Q: What is the target here?
A: It is 6-carboxytetrahydropterin synthase QueD from an unclassified Enterococcus, and the sequence shown may be only one domain of it. QueD enzymes act in the pathway that makes queuosine, a modified tRNA base.
Target sequence: MIITKIFQFDMAHMLDGHDGKCRNLHGHTYKLKTGIKGELIQKGPQKGMVMDYGEIKDIVNENILSKMDHAYIFDKNSNVESEISSILIKNNQKVYCFDERTTAENLSKHIYKILKGKIPNLIFVEVFETPSSSAYFGDYNE

Q: The binder is an antibody Fv, numbered sequentially along each chain. What does its site look like?
Starting heavy and light chains: VH: EVQLVQSGPELKKPGASVKVSCKASGYDSDVLMLNWVRQAPGQGLEWMGWIRMFNGKTTYADDFKGRFVFSLDTSVSTAYLQISSLKAEDTAVYYCERVGRPGNWGQGTLVTVSS VL: DIQVTQSPSSLSASVGDRVTITCITSTDEPIKLNWYQQKPGKVPKLLISGATTLEPGVPSRFSGSGSGTDFTLTISSLQPEDVATYYCLQTQLNSDTFGQGTKVEIK

Folding the sequences together gives this model.
Amino acid sequence: MIITKIFQFDMAHMLDGHDGKCRNLHGHTYKLKTGIKGELIQKGPQKGMVMDYGEIKDIVNENILSKMDHAYIFDKNSNVESEISSILIKNNQKVYCFDERTTAENLSKHIYKILKGKIPNLIFVEVFETPSSSAYFGDYNE
Amino acid sequence: EVQLVQSGPELKKPGASVKVSCKASGYDSDVLMLNWVRQAPGQGLEWMGWIRMFNGKTTYADDFKGRFVFSLDTSVSTAYLQISSLKAEDTAVYYCERVGRPGNWGQGTLVTVSS
Amino acid sequence: DIQVTQSPSSLSASVGDRVTITCITSTDEPIKLNWYQQKPGKVPKLLISGATTLEPGVPSRFSGSGSGTDFTLTISSLQPEDVATYYCLQTQLNSDTFGQGTKVEIK
Repeated sequence: MIITKIFQFDMAHMLDGHDGKCRNLHGHTYKLKTGIKGELIQKGPQKGMVMDYGEIKDIVNENILSKMDHAYIFDKNSNVESEISSILIKNNQKVYCFDERTTAENLSKHIYKILKGKIPNLIFVEVFETPSSSAYFGDYNE
Repeated sequence: EVQLVQSGPELKKPGASVKVSCKASGYDSDVLMLNWVRQAPGQGLEWMGWIRMFNGKTTYADDFKGRFVFSLDTSVSTAYLQISSLKAEDTAVYYCERVGRPGNWGQGTLVTVSS
Repeated sequence: DIQVTQSPSSLSASVGDRVTITCITSTDEPIKLNWYQQKPGKVPKLLISGATTLEPGVPSRFSGSGSGTDFTLTISSLQPEDVATYYCLQTQLNSDTFGQGTKVEIK
């Protein structure tokens, strides 16, 4: 049985060095879809569930949304992105430091790595930059 | 909240060098920027510049371009101020302070330069 | 170069007096101006951020005003525990500049 839970958060970013529109600073309302695989719980207050949705919510809020929602996410290896982050930090704005380009692909891998350590039965995440564009990462692809 | 803990006092002779540390601990320490601020005995506060903890890049105030070098060790979340060719006028308390959250100061490090 | 002229350099006043400290900046660019209190032997303490915002736990007798190049810290009724040196700090994109400080004493 696979259960899913979807979250929403807003970030601004740019892809420094990109030759298309994404090189410009812009924002997305991201959707994060989490997939968890397991057997149904047989006894207790969570009987009939794979995992309690409230528990999933608390873990994702604490480890992902509290840090990323309404942040400027930037590649620390980009001079331009780092200069912008410095201005934002100096003005007490929320930033999220990334160690590579802030593509949906890299973001999905990053989020999966964090959440897998907290939810052992996590089998995938999917990150949507737009309603029609997403990156999927997890064990399921194997 | 971020805590800033600085190294202890230093007594040096002119011409020597010194390295003051500022260890950051707490949530979000990897996105810090830190000011360095000098206060000579009986004198006012002087902004020396800042360092970005996430990539080690620095900005120096004009009067501190030269003998003053900021550096970083990310493995221990520690920023450093190194002062070379020490002069008597370098005698001061040196503070680190969090950029963007003013009022978050280290306890200060007294550096005394005397023959 | 950015300059911040803080005045007066020192003052003496009686308990209950209104005290006014000013900072004049050399630039009219959009900036933040902060006010700090430093008691003898202590690290500086932030009183006011963004020229006017009183920090949590700071007594309401402290207030900040001003915009552009002219800024004022006011202590409406001076108390014995307000004996300190007060600094303004002008922040800009790539630099910070402290005023030279104002030493406040009780007569």
A: The site centres on a target helix that includes Ser82, Ser86, Ile87, Ile89 and Lys90. Beside it lie strand residues Phe74, Val95 and Cys97, and loop residues Lys76 and Asn92. It is therefore a greasy patch edged with polar groups and the positive charge of Lys90. The structures are predicted, and the binding changes are a computational model's scores of those predicted interfaces; nothing here is measured.

Q: The first design pairs heavy-chain p.Met33Ser with light-chain p.Asp96Gly. Met33 packs against target Ser86 and Ile89, while Asp96 forms a salt bridge with target Lys90. What happens?
A: It is predicted to bind far worse, so the starting antibody remains the best design so far. The model finds no reliable placement, so no new contacts can be read. Serine is smaller and more polar than methionine, so lost packing may contribute, but the two mutations are not separated.

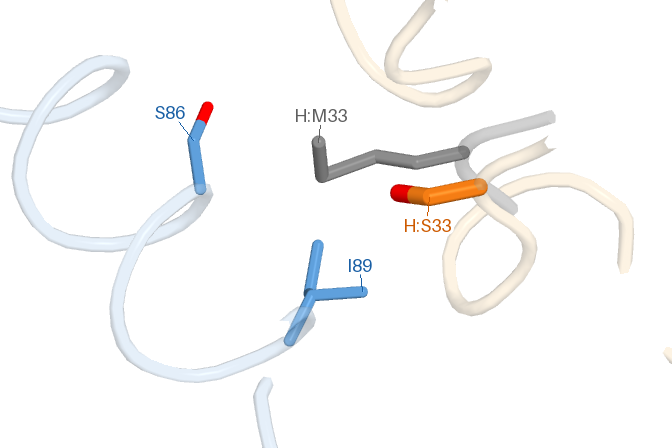
Heavy-chain p.Met33Ser laid onto the earlier design's pose, with the old side chain gray, the new one orange, and target Ser86 and Ile89 blue. The close-ups each come from a single predicted structure, whose polar contacts are dashed; a bond that most other predictions lack is treated as absent in the text.

Q: Next come heavy-chain p.Val31Met, p.Phe54Leu and p.Gly100Ser. Val31 sits on target Val95 and Cys97. Phe54 covers target Phe74, Ser82, Ile89 and Cys97, and Gly100 only grazes the helix end. How does the trio fare?
A: This design, too, is predicted to bind far worse and is set aside. Its pose is too uncertain to show what the new residues touch. Leucine lacks phenylalanine's aromatic ring, which may matter at position 54, though any of the three could be responsible.

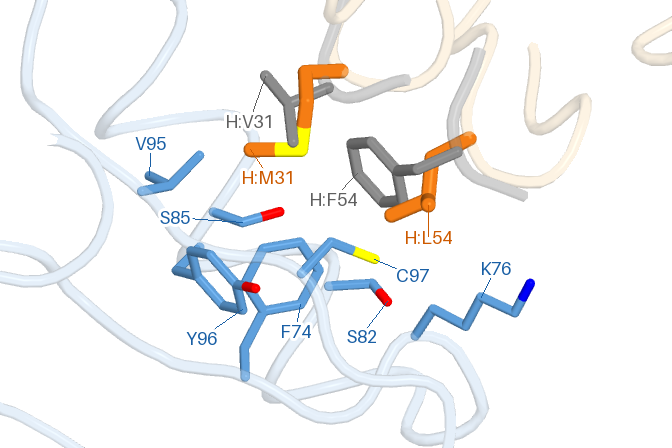
Heavy-chain p.Phe54Leu and p.Val31Met, with target Phe74, Lys76, Ser82, Ser85, Val95, Tyr96 and Cys97.

Q: Now heavy-chain p.Asn55His and p.Arg101Leu join light-chain p.Lys32Pro. Asn55 hydrogen-bonds to target Ser82, Arg101 packs against target Asn92, and light-chain Lys32 makes slight contact with target Asn91. Does the combination help?
A: No; it is predicted to bind far worse, and the best design so far stands. With no dependable pose, the contacts leave the cause open.

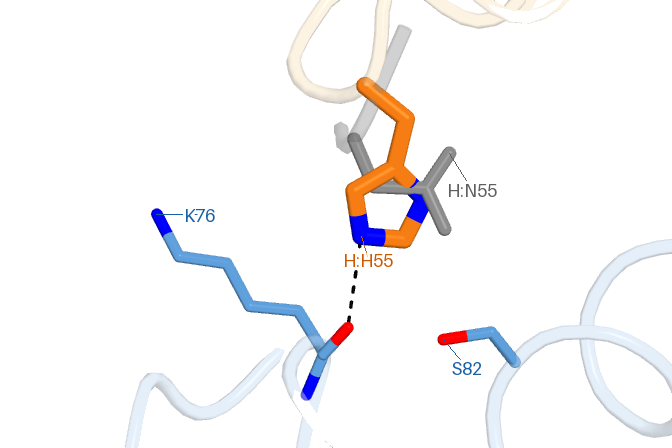
Heavy-chain p.Asn55His, with target Lys76 and Ser82.

Q: What about heavy-chain p.Arg52Ser and p.Phe54Asn with light-chain p.Asp96Lys? Arg52 hydrogen-bonds to target Ser86 and to the backbone of target Ser82. Phe54 fills the greasy patch, and Asp96 pairs with target Lys90.
A: Again the design is predicted to bind far worse, and none of it is kept. The model cannot place it with confidence. One likely factor is charge: a lysine at light-chain position 96 would repel target Lys90 rather than attract it. The heavy-chain mutations may matter as much.

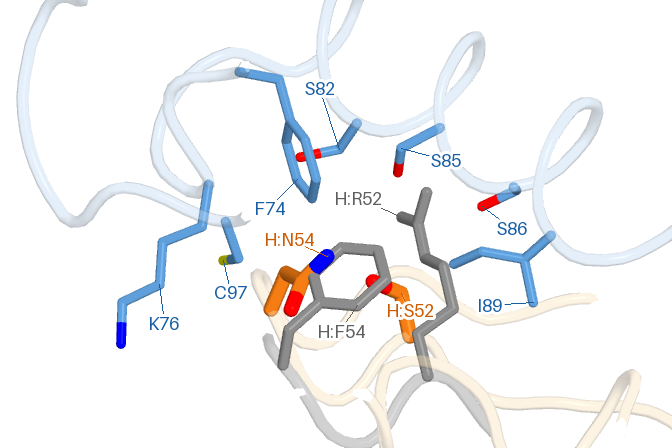
Heavy-chain p.Phe54Asn and p.Arg52Ser, with target Phe74, Lys76, Ser82, Ser85, Ser86, Ile89 and Cys97.

Q: Suppose heavy-chain p.Tyr27Trp is combined with light-chain p.Asp96Trp. Tyr27 packs on target Lys67, and Asp96 still holds its salt bridge to target Lys90.
A: Predicted binding is about the same, so the best design so far is not replaced. Trp27 keeps the contact with target Lys67, while light-chain Trp96 has no steady contact. Light-chain Lys32 gains a hydrogen bond to target Asn91, and the backbone hydrogen bond to target Lys90 passes from Gln92 to Leu93. These gains may offset the lost salt bridge.

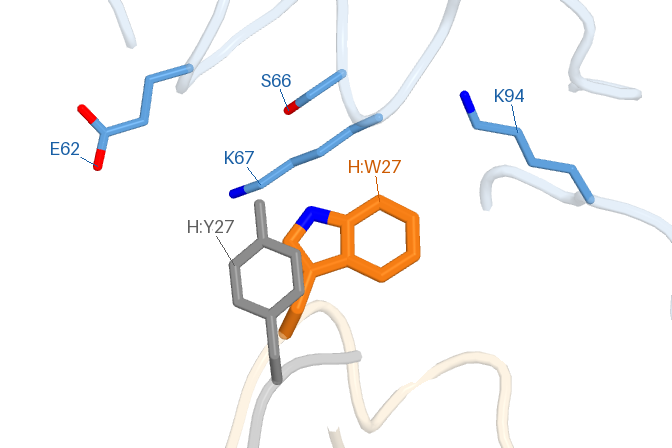
Heavy-chain p.Tyr27Trp, with target Glu62, Ser66, Lys67 and Lys94.

Q: The next design places three aspartates: heavy-chain p.Arg52Asp and p.Val99Asp, and light-chain p.Leu93Asp. Arg52 bonds to target Ser82 and Ser86, Val99 packs on target Lys90, and Leu93 packs on target Ile87. Does the interface tolerate them?
A: It is predicted to bind far worse, leaving the best design so far in place. The new contacts cannot be trusted. A plausible reason is that aspartate puts a charge where valine and leucine offered greasy surface, though the separate effects are unknown.

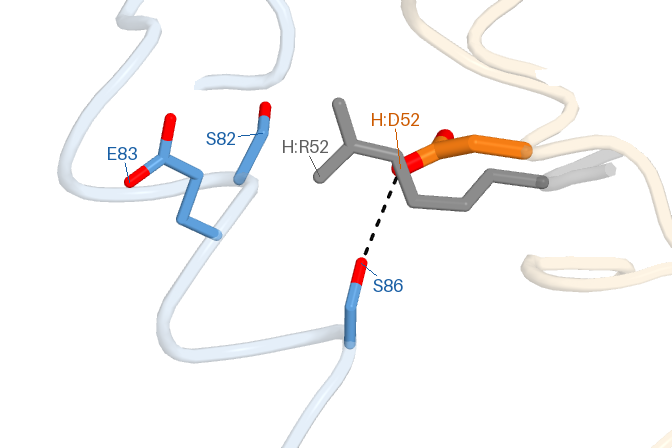
Heavy-chain p.Arg52Asp, with target Ser82, Glu83 and Ser86.

Q: Consider heavy-chain p.Val31Asn with light-chain p.Gln92Asn. Val31 packs on target Val95 and Cys97, and Gln92 makes a backbone hydrogen bond to target Lys90.
A: This pair is predicted to bind worse and is not adopted. Light-chain Asn92 keeps the backbone hydrogen bond, but heavy-chain Asn31 only brushes target Ile89, Val95 and Cys97. Polar asparagine probably suits that greasy surface less well than valine.

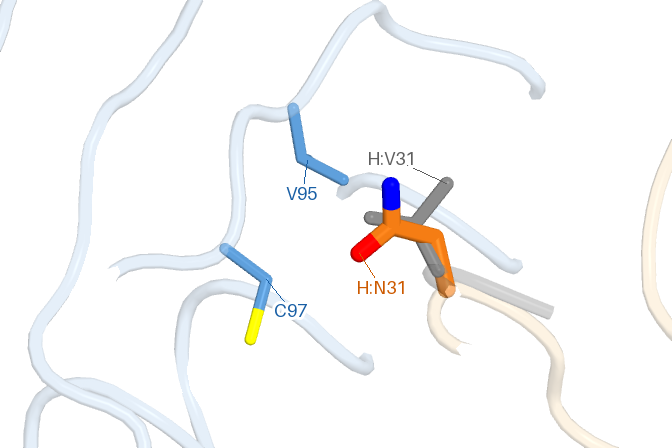
Heavy-chain p.Val31Asn, with target Val95 and Cys97.

Q: Here heavy-chain p.Ser29Ile meets light-chain p.Ile31Ala and p.Lys32Leu. Neither Ser29 nor Ile31 has a steady target contact, and Lys32 makes only slight contact with target Asn91.
A: The design is predicted to bind better, and all three mutations carry forward in the new best design so far. Light-chain Leu32 now packs on target Asn91. Elsewhere, heavy-chain Leu32 and Val99 gain packing on target Ile89, and Phe54 on target Lys76, while Lys57 loses a hydrogen bond to target Asn79. Added greasy contact is a likely reason, but no single mutation can take the credit.

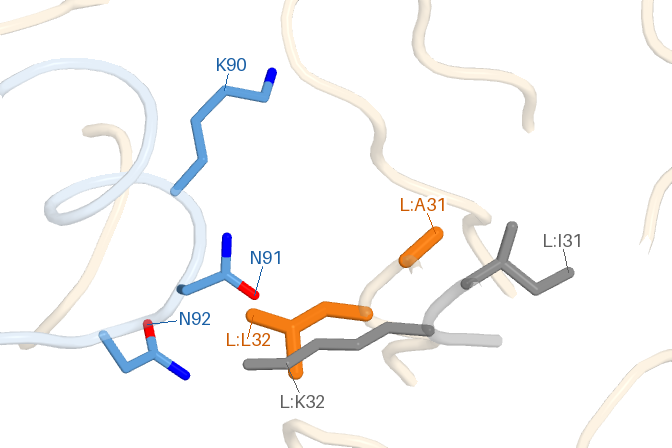
Light-chain p.Lys32Leu and p.Ile31Ala, with target Lys90, Asn91 and Asn92.

Q: Building on that, what do heavy-chain p.Asp28Trp and p.Lys57Ser do? Asp28 has no steady contact, while Lys57 now forms a salt bridge with target Glu83.
A: Together they are predicted to bind worse, so both are dropped. Trp28 packs on target Lys67, and Asn55 gains a hydrogen bond to the backbone of target Lys76, but Ser57 touches nothing steadily. Uncharged serine cannot replace lysine's salt bridge, which may outweigh the gains.

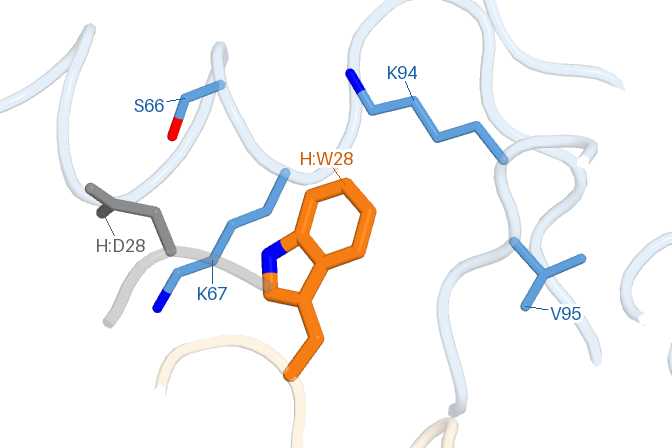
Heavy-chain p.Asp28Trp, with the old binder laid onto the new pose and target Ser66, Lys67, Lys94 and Val95 shown.

Q: Then heavy-chain p.Arg101Ile and light-chain p.Leu32Met. Arg101 packs on target Asn92, and light-chain Leu32 on target Asn91.
A: Predicted to bind worse, this design changes nothing in the best so far. Ile101 only skims target Asn92, and light-chain Met32 has no steady contact. Heavy-chain Asp30 and Val31 gain packing on target Cys97 and Val95, but heavy-chain Leu32 and Val99 lose target Ile89, and light-chain Leu93 loses target Ser86. The net loss of packing is a likely cause.

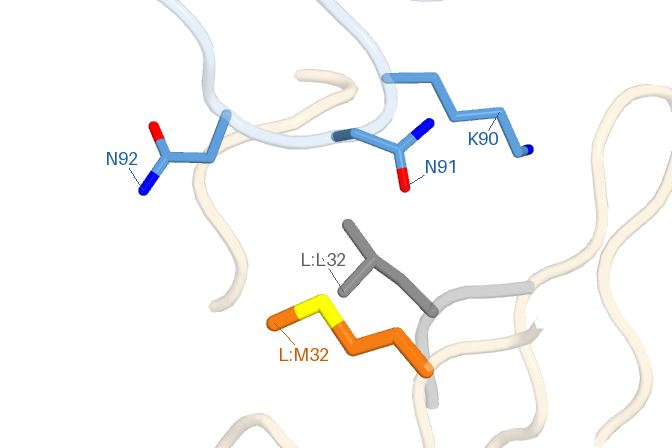
Light-chain p.Leu32Met, with target Lys90, Asn91 and Asn92.

Q: Could heavy-chain p.Arg52Asn and light-chain p.Leu32Ile do better? Arg52 packs on target Ser82, hydrogen-bonds to its backbone, and also bonds to target Ser86. Light-chain Leu32 packs on target Asn91.
A: The pair is predicted to bind worse, and the best design so far keeps both original residues. Light-chain Ile32 still packs on target Asn91, but Asn52 retains only the bond to target Ser86. Val31 and Trp50 gain contacts with target Val95 and Lys90, whereas heavy-chain Leu32 loses target Ile89, and Phe54 loses target Lys76 and Cys97. Asparagine is shorter than arginine and uncharged, which may explain its smaller role.

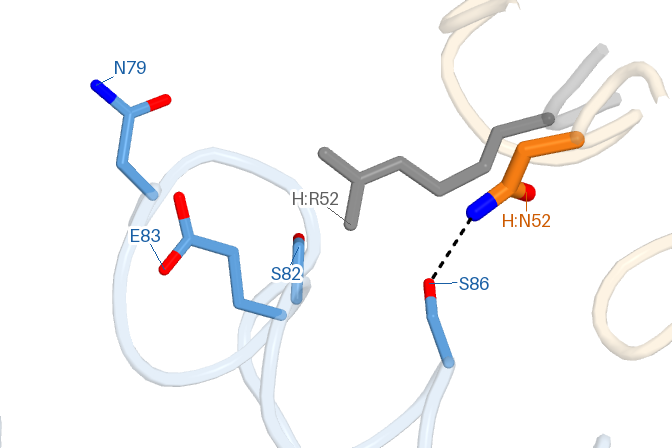
Heavy-chain p.Arg52Asn, with target Asn79, Ser82, Glu83 and Ser86.

Q: A further design has heavy-chain p.Phe54Gly and p.Arg101Trp with light-chain p.Leu93Lys. Phe54 packs on target Phe74, Lys76, Ser82 and Cys97, Arg101 on target Asn92, and Leu93 on target Ser86 and Ile87.
A: It is predicted to bind far worse and goes no further. The model offers no trustworthy arrangement. Glycine has no side chain with which to fill the space of phenylalanine, a probable contributor among three mutations.

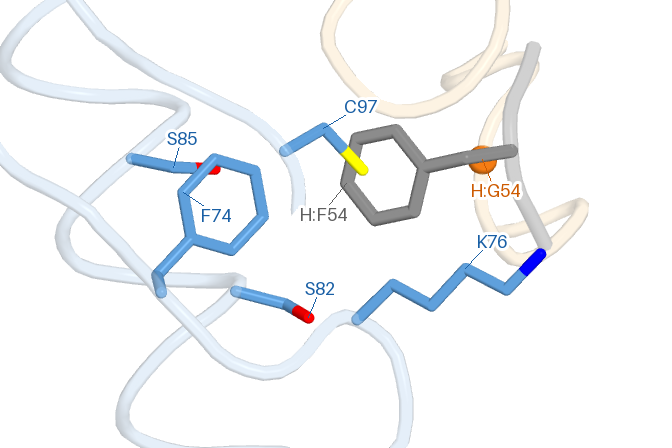
Heavy-chain p.Phe54Gly laid onto the earlier design's pose, with target Phe74, Lys76, Ser82, Ser85 and Cys97.

Q: What if the ring stays, as in heavy-chain p.Phe54Tyr, alongside heavy-chain p.Val99Pro? Phe54 has the same contacts as before, and Val99 packs on target Ile89 and Lys90.
A: Even so, the design is predicted to bind far worse, and Phe54 and Val99 stay. No pose is firm enough to interpret. Tyrosine adds a polar hydroxyl that may fit the greasy patch poorly, but the proline could equally be to blame.

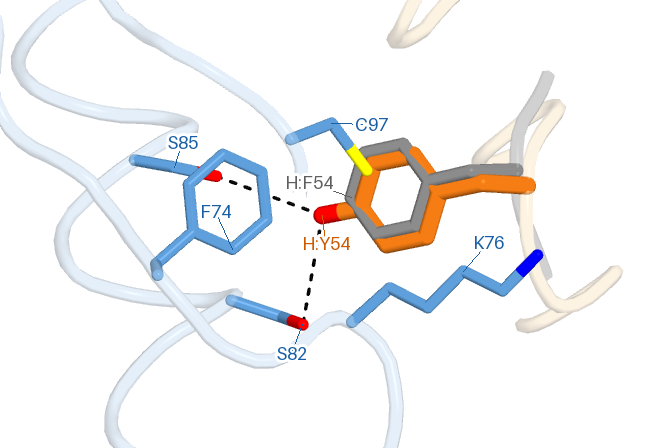
Heavy-chain p.Phe54Tyr, with target Phe74, Lys76, Ser82, Ser85 and Cys97.

Q: On the light chain, take p.Leu32Val with p.Asp96Asn. Leu32 packs on target Asn91, and Asp96 has its salt bridge with target Lys90.
A: The two are predicted to bind far worse, and neither is retained. The contacts are unresolved. Asparagine has the size of aspartate without its charge, so losing the attraction to target Lys90 may contribute, as may the smaller valine.

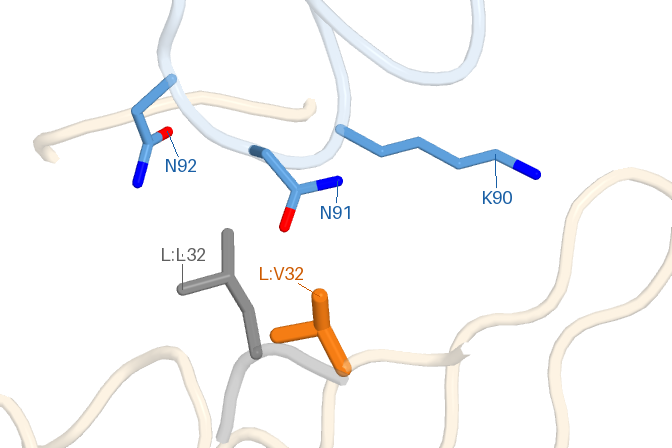
Light-chain p.Leu32Val, with target Lys90, Asn91 and Asn92.

Q: Now heavy-chain p.Trp50Gln and light-chain p.Thr91Phe. Trp50 lies at the margin of target Lys90, to which Thr91 hydrogen-bonds.
A: They are predicted to bind far worse, so the best design so far holds. Gln50 still only grazes target Lys90, while Phe91 packs on it in place of the hydrogen bond. Arg101 gains a backbone hydrogen bond to target Asn92, but packing is lost by heavy-chain Arg52 on target Ser82, heavy-chain Val99 on target Ile89, and light-chain Leu32 on target Asn91. The bulkier phenylalanine may disturb its neighbours.

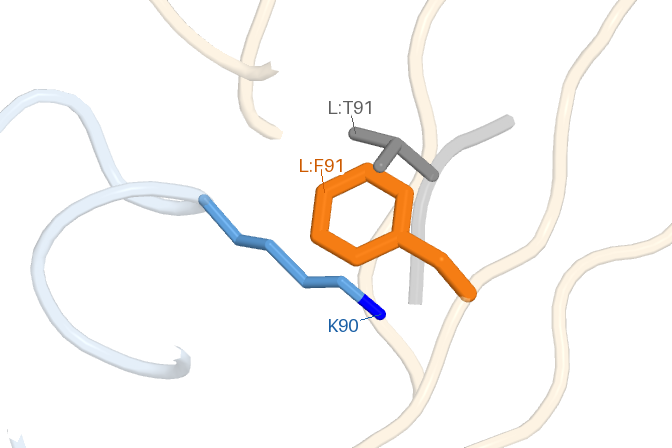
Light-chain p.Thr91Phe, with target Lys90.

Q: Try heavy-chain p.Leu32Val and p.Arg52Asn with light-chain p.Leu93Ile. Heavy-chain Leu32 packs on target Ile89 and Cys97, Arg52 bonds to target Ser82 and Ser86, and light-chain Leu93 packs on target Ser86 and Ile87.
A: This combination is predicted to bind far worse and is left behind. Its interface cannot be read with confidence. Valine is smaller than leucine, so weaker packing is possible, but the three effects remain tangled.

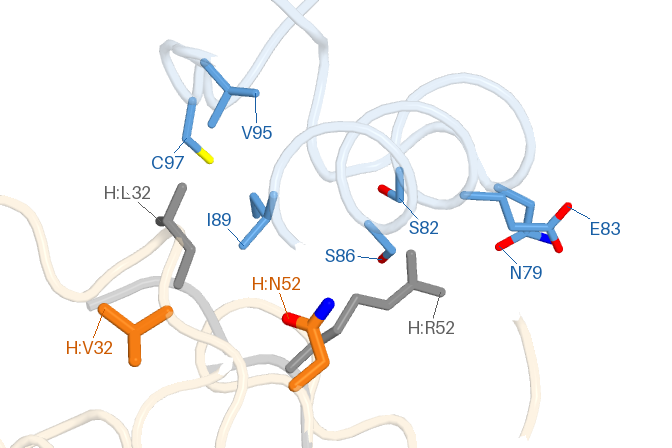
Heavy-chain p.Arg52Asn and p.Leu32Val, with target Asn79, Ser82, Glu83, Ser86, Ile89, Val95 and Cys97.

Q: And light-chain p.Ala31Phe with p.Gln92Arg? Ala31 has no steady contact, and Gln92 gives a backbone hydrogen bond to target Lys90.
A: The pair is predicted to bind better and becomes the best design so far. Phe31 packs on target Ile87, Lys90 and Asn91, while Arg92 keeps the same backbone hydrogen bond. The large aromatic side chain probably helps by covering surface that alanine leaves open, although arginine's share is not isolated.

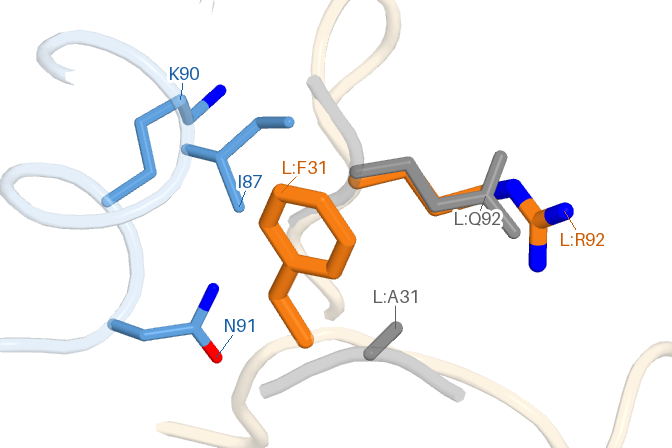
Light-chain p.Ala31Phe and p.Gln92Arg, with target Ile87, Lys90 and Asn91.

Q: Which design is best overall?
A: It is this last one, predicted to bind far better than the start. It carries heavy-chain p.Ser29Ile and, relative to the starting light chain, p.Ile31Phe, p.Lys32Leu and p.Gln92Arg.
Final heavy and light chains: VH: EVQLVQSGPELKKPGASVKVSCKASGYDIDVLMLNWVRQAPGQGLEWMGWIRMFNGKTTYADDFKGRFVFSLDTSVSTAYLQISSLKAEDTAVYYCERVGRPGNWGQGTLVTVSS VL: DIQVTQSPSSLSASVGDRVTITCITSTDEPFLLNWYQQKPGKVPKLLISGATTLEPGVPSRFSGSGSGTDFTLTISSLQPEDVATYYCLQTRLNSDTFGQGTKVEIK

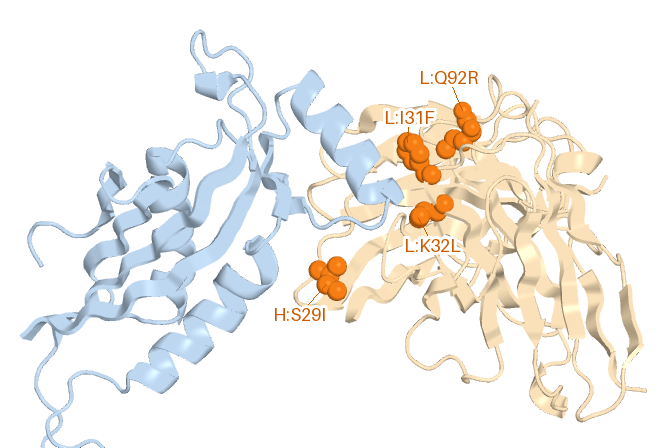
The whole final complex, with the target pale blue, the binder pale orange, and side chains that differ from the start as orange spheres.

Q: What, then, does this target want from a binder?
A: The predictions favor a greasy centre. Heavy-chain Phe54 covers target Phe74 and Cys97, and leucine, asparagine, glycine and tyrosine all appear there only in designs that fare far worse. Heavy-chain Leu32, Met33 and Val99 and light-chain Leu93 pack along the helix, so hydrophobic side chains look suitable and aspartate or lysine looks risky.

Around that centre, heavy-chain Arg52 bonds to target Ser82 and Ser86, and heavy-chain Lys57 pairs with target Glu83; no replacement at either position accompanies a gain. Heavy-chain Arg101 also seems worth keeping beside target Asn92. At light-chain position 31, a large aromatic is favored, and at position 32, leucine appears in better designs than proline, methionine, isoleucine or valine. Light-chain Asp96 suits the positive target Lys90, although tryptophan there, with another mutation, leaves predicted binding unchanged.

The predictions advise against shrinking the greasy contacts, placing charge among them, or setting a positive side chain at light-chain position 96. Most mutations are tested together, so these are leanings rather than rules for single residues.